# Side-chain changes at a nanobody interface with a UPF0102 protein

The starting design is a nanobody (VHH) lying across a helix and a neighboring strand of UPF0102 protein SAMN02745146_0590, from Cytophagales. All structures and binding effects here are computed, and none has been tested experimentally.

Target: MASAAHLLGQAGEAAAAAHLIAQGYTIVRRNYRYRRAEVDLIAQHGSKLLVFVEVKARSSAQFGHPEEFVTERKRQLFGLAAEQYQEEVDWQGDIRFDILALLQVADGFRINHFEDAFY

Starting nanobody: EVQLVESGGGLVQAGGSLRLSCAASGFTSGYVGDGWYRQAPGKQRVVVASIFFLDVIYYANSVKGRFTISRDNAKNTVYLQMNSLKPEDTAVYYCARGTYSNGYVPFSWGQGTQVTVSS

Numbering is sequential along each chain, without an antibody scheme. The binder's Val32 in CDR1 and Phe52 and Phe53 in CDR2 cover the alanine-rich helix, while Leu54 rests against target Arg30. In CDR3, Tyr100 hydrogen-bonds to target His19, and the backbones of Gly103, Val105 and Phe107 pair with target Ile111, Phe109 and Asp107.

Each variant is built on and compared with the baseline, the best design so far. Changes are always in the binder.

## 1. Leu54Gln and Gly103Tyr

This pair is predicted to be advantageous and becomes the baseline. Gln54 replaces packing against target Arg30 with a hydrogen bond. Tyr103 keeps the backbone bond to target Ile111 and adds a ring against His19, plausibly covering surface that glycine leaves open.

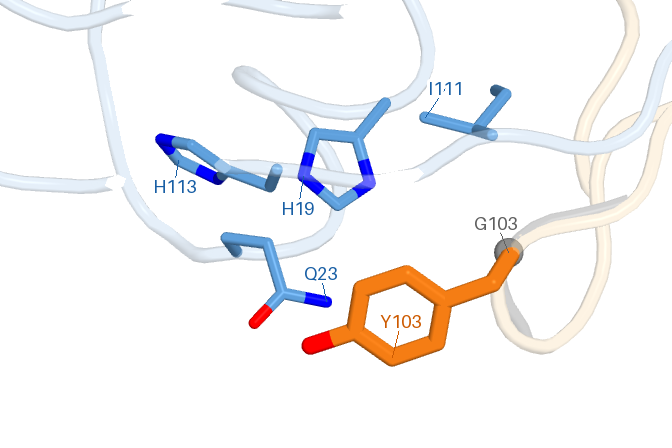
Gly103Tyr near target His19, Gln23 and Ile111, with the old side chain gray, the new one orange and target residues blue. Each close-up shows one of several predicted models, with close polar atoms joined by dashes; the description keeps to bonds found in a majority of the models.

## 2. Phe53Leu and Pro106Lys

The prediction is strongly advantageous, and both changes carry forward. Phe53 lies against target Ala17, Ala18 and Ile21, whereas Leu53 only grazes Ile21 and Arg30. CDR3 position 106 has little contact either way. The benefit may be indirect, since binder Val32 now reaches target Ala18 and binder Tyr104 hydrogen-bonds to target Asp107.

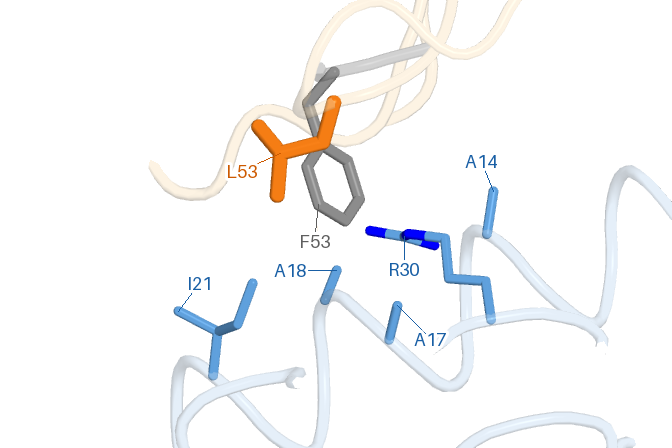
Phe53Leu beside target Ala17, Ala18, Ile21 and Arg30.

## 3. Phe52Asp and Tyr103Gly

Together these are predicted to be severely damaging, so the baseline stands. Phe52 covers target Gln10, Ala11 and Ala14, but Asp52 meets Ile21 instead as the binder shifts. Gly103 gives up the contact with target His19. Losing both rings probably outweighs a new hydrogen bond from binder Tyr100 to target Gln23.

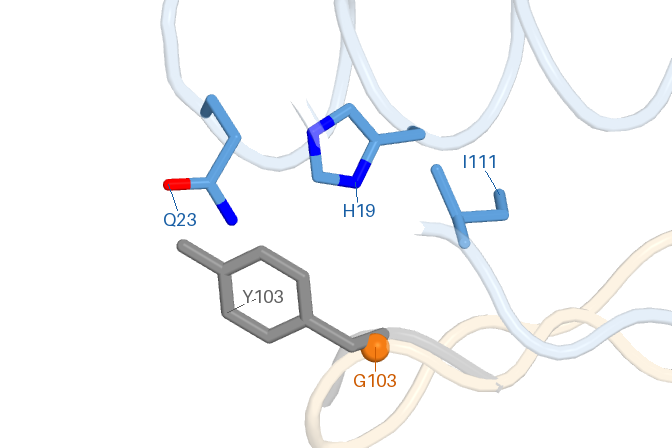
Tyr103Gly with target His19, Gln23 and Ile111.

## 4. Val105Ile and Phe107Tyr

This variant is predicted to be damaging and is dropped. Both residues keep their contacts, and Ile105 also reaches target Ile111. However, the binder moves, separating its Val32 from target Ala14 and its Tyr100 from Ile111, and breaking the Gln54 bond to target Arg30. Even modest extra bulk here may disturb the fit elsewhere.

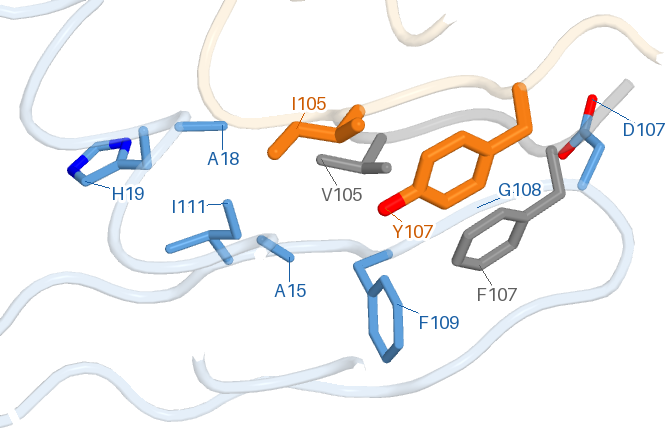
Val105Ile and Phe107Tyr among target Ala15, Asp107, Phe109 and Ile111.

## 5. Tyr104Asn and Val105Tyr

A damaging effect is predicted, and neither change is kept. Tyr104 hydrogen-bonds to target Asp107 and lies against Phe109 and Arg110, while the shorter Asn104 merely brushes the latter two. Tyr105 adds packing against target Phe109, but the binder repositions and its Gln54 loses the bond to Arg30.

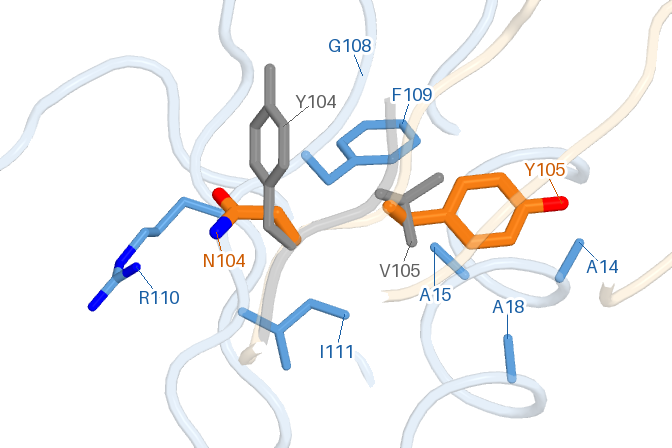
Tyr104Asn and Val105Tyr near target Ala15, Phe109 and Arg110.

## 6. Gln54Lys and Tyr103Pro

These changes are predicted to be severely damaging and are discarded. Lys54 loses the bond to target Arg30, perhaps because like charges repel. Pro103 retains the backbone bond to target Ile111 but trades His19 for Arg110. Next door, binder Tyr104 loses its hold on target Asp107 and Phe109.

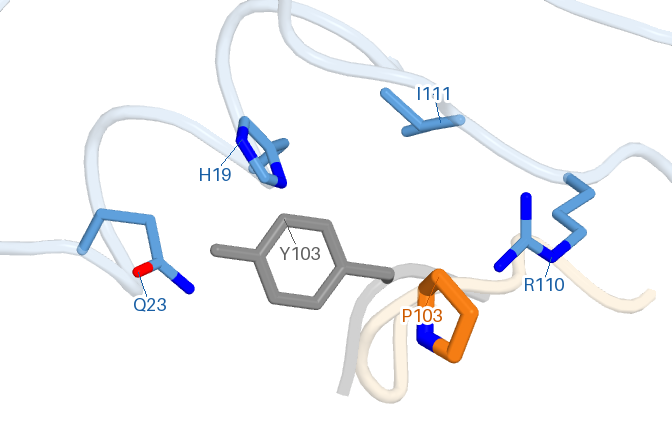
Tyr103Pro with target His19, Arg110 and Ile111.

## 7. Gln54Leu and Phe107Arg

The combination is predicted to be advantageous, making it the new baseline. Position 54 returns to leucine and again leans on target Arg30. Arg107 keeps the backbone pairing with target Asp107 and exchanges packing against Gly108 and Phe109 for a hydrogen bond to the Ala106 backbone. A long polar donor may suit this loop. Binder Val32, Phe52 and Leu53 also gain helix contacts at Ala15, Leu7 and Ala17, respectively, though others are lost.

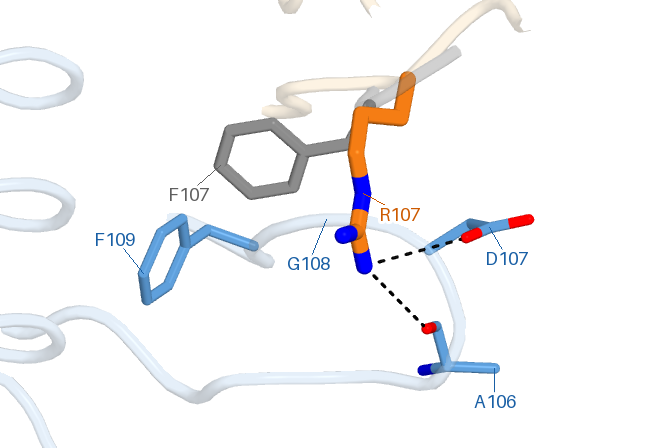
Phe107Arg alongside target Ala106, Asp107, Gly108 and Phe109.

## 8. Phe52Leu and Val105Phe

Here the prediction is severely damaging, and the baseline holds. Leu52 still meets target Gln10 and Ala14 but no longer reaches Leu7 or Ala11. Phe105 adds target Gly108 to valine's contacts. Reduced helix coverage, crowding at 105 or both could be responsible.

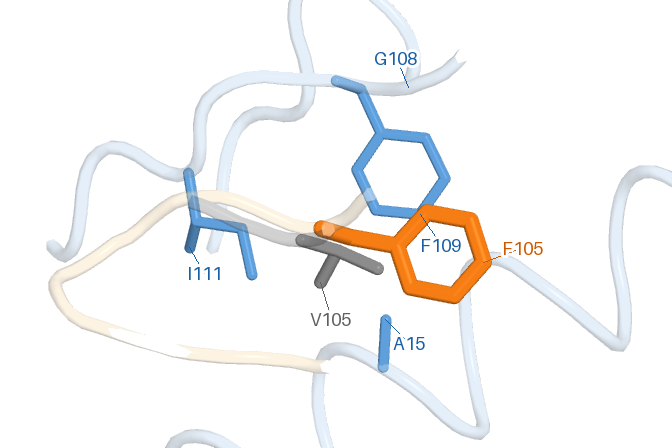
Val105Phe near target Ala15, Gly108, Phe109 and Ile111.

## 9. Phe52His and Arg107Lys

This pair is predicted to be damaging and is set aside. The smaller, more polar His52 keeps target Ala11 and Ala14 but loses Leu7 and Gln10. Lys107 lacks the bond to target Ala106, suggesting that positive charge alone does not reproduce arginine's interaction.

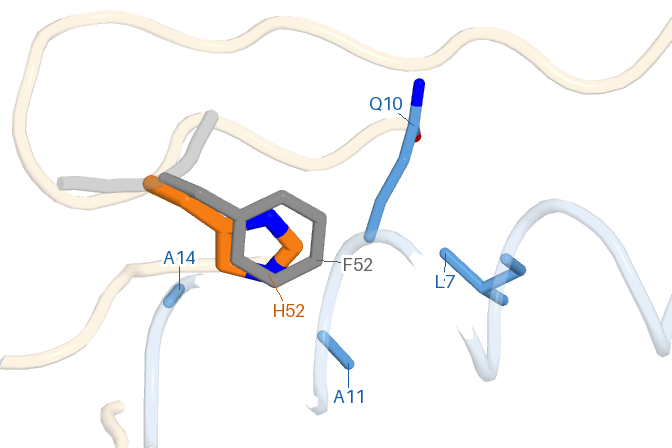
Phe52His facing target Leu7, Gln10, Ala11 and Ala14.

## 10. Phe52Gly and Arg107Tyr

The predicted effect is damaging, leaving the baseline in place. Gly52 has no side chain and makes no lasting target contact. Tyr107 recovers aromatic packing against target Gly108 and Phe109 at the cost of the Ala106 hydrogen bond.

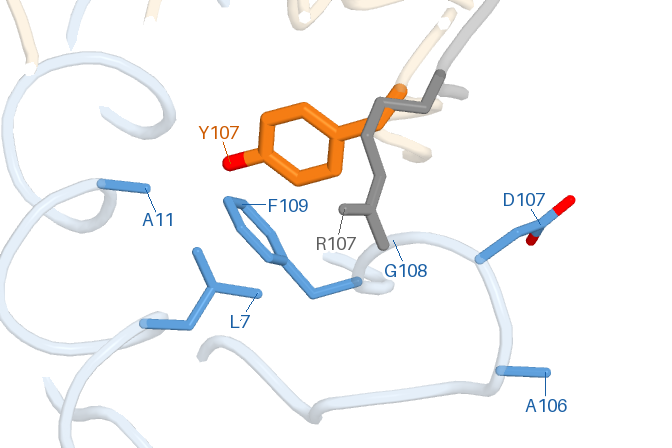
Arg107Tyr beside target Ala106, Asp107, Gly108 and Phe109.

## 11. Phe52Asp and Tyr103Gly

On the current baseline, this pair is again predicted to be severely damaging and is dropped. Asp52 forms a salt bridge with target Arg30 but keeps only Ala14 of its helix contacts, and Gly103 loses target His19. The charge pair apparently cannot replace the missing packing.

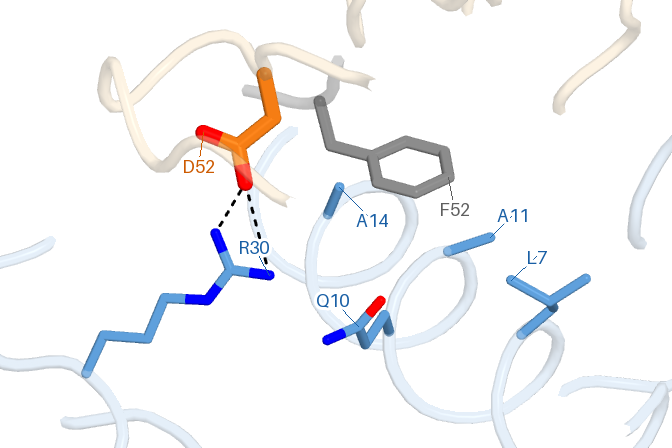
Phe52Asp with target Leu7, Gln10, Ala11, Ala14 and Arg30.

## 12. Leu54Glu and Tyr103Gly

A severely damaging effect is predicted, so neither carries forward. Glu54 stays against target Arg30 and adds a salt bridge. Gly103 loses target His19, and binder Tyr104 leaves target Arg110. The lost contacts point toward position 103, although removing water from the glutamate could also be costly.

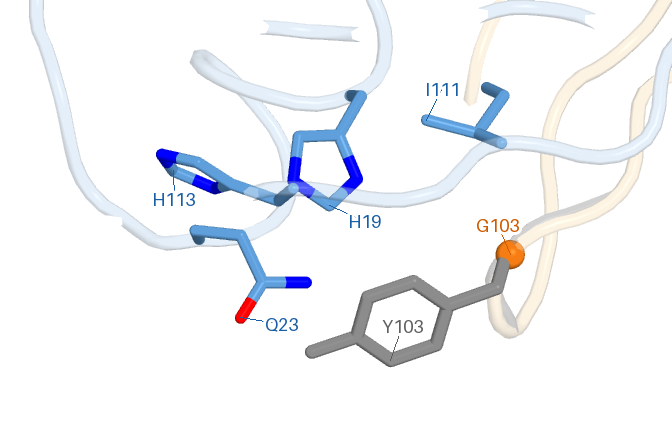
Tyr103Gly near target His19, Gln23, Ile111 and His113.

## 13. Leu53Phe and Tyr100His

This variant is predicted to be severely damaging and is not kept. In the baseline, Leu53 covers target Ala17 and Ala18, while Tyr100 spans target Ala18, His19, Ala22 and Ile111. Histidine may be too short to bridge helix and strand, but the variant cannot be placed reliably, so its contacts are unknown.

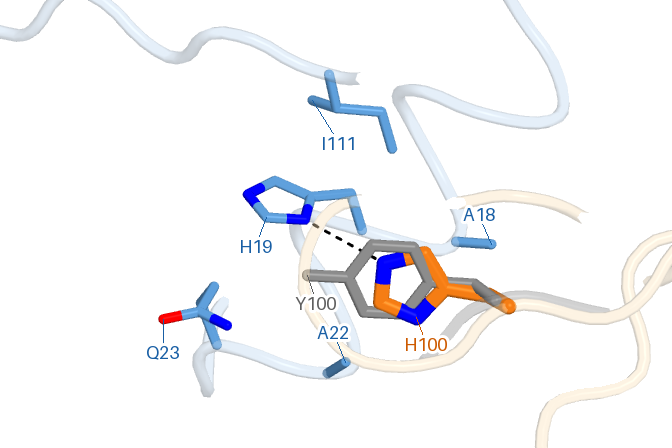
Tyr100His with target Ala18, His19, Ala22 and Ile111.

## 14. Gly30Ala and Leu53Phe

The changes are predicted to be damaging, and the baseline stays. In CDR1, Ala30 loses glycine's faint contact with target Ala18. Phe53 keeps target Ala17 but swaps Ala18 for Ile21. These small differences do not clearly explain the result, though it agrees with variant 2 in favoring leucine.

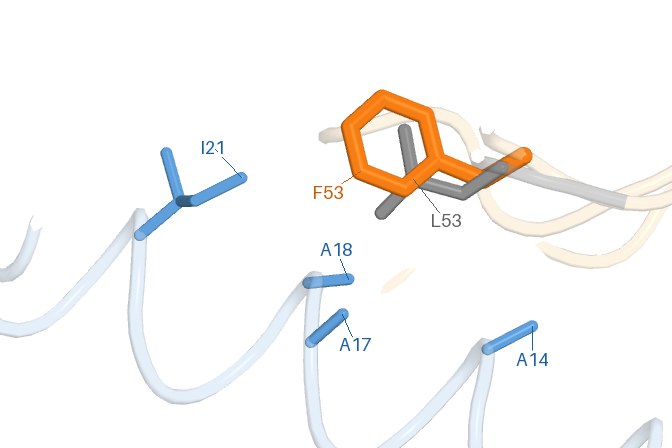
Leu53Phe beside target Ala14, Ala17, Ala18 and Ile21.

## 15. Phe52Asp and Tyr58Asp

Predicted to be damaging, this pair is also left behind. Asp52 again exchanges most of its helix packing for a salt bridge to target Arg30. In CDR2, Asp58 keeps target Leu7 and adds Gln10 and a hydrogen bond to His6. The penalty is milder than in variant 11, perhaps because Tyr103 remains or because Asp58 partly compensates.

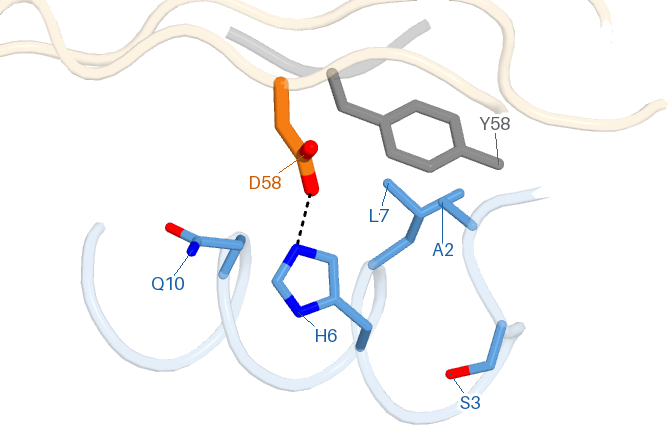
Tyr58Asp near target His6, Leu7 and Gln10.

## 16. Leu53Tyr and Tyr100Ser

The prediction is severely damaging, and neither change is adopted. No dependable binding arrangement emerges. Ser100 is presumably too small to replace tyrosine's packing around target His19, and Tyr53 may fit poorly over target Ala17 and Ala18.

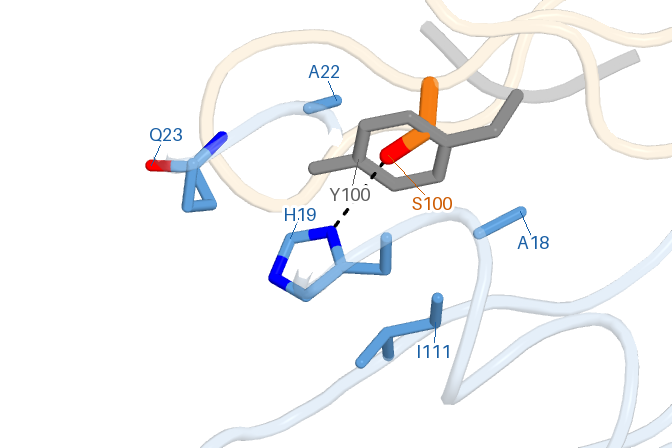
Tyr100Ser with target Ala18, His19, Ala22 and Ile111.

## What this target wants from a binder

The best design is variant 7, predicted to be strongly advantageous over the start. It carries Phe53Leu, Gly103Tyr, Pro106Lys and Phe107Arg.

Final nanobody: EVQLVESGGGLVQAGGSLRLSCAASGFTSGYVGDGWYRQAPGKQRVVVASIFLLDVIYYANSVKGRFTISRDNAKNTVYLQMNSLKPEDTAVYYCARGTYSNYYVKRSWGQGTQVTVSS

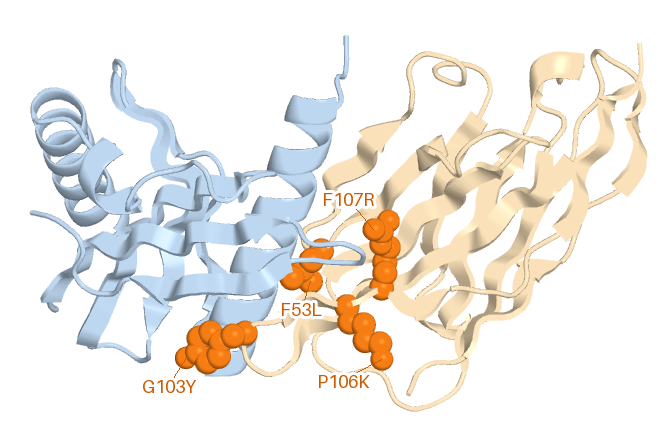
The final complex, with the target pale blue, the binder pale orange and side chains that differ from the start as orange spheres.

Because every variant pairs two changes, preferences at single positions are inferences. Along the target helix, the predictions favor broad, largely nonpolar coverage: binder Phe52 from Leu7 to Ala14, leucine rather than a ring at 53, and tyrosines at 100 and 103 around His19. Beside target Arg30, both Leu54 and Gln54 appear in favorable designs.

Along the target strand and adjoining loop, they favor backbone pairing through binder positions 103, 105 and 107, with a tyrosine at 104, a compact valine at 105 and an arginine at 107 that reaches target Ala106. They disfavor shrinking the aromatic residues at 52, 100 and 103, enlarging Val105, or giving up packing in exchange for a salt bridge to target Arg30.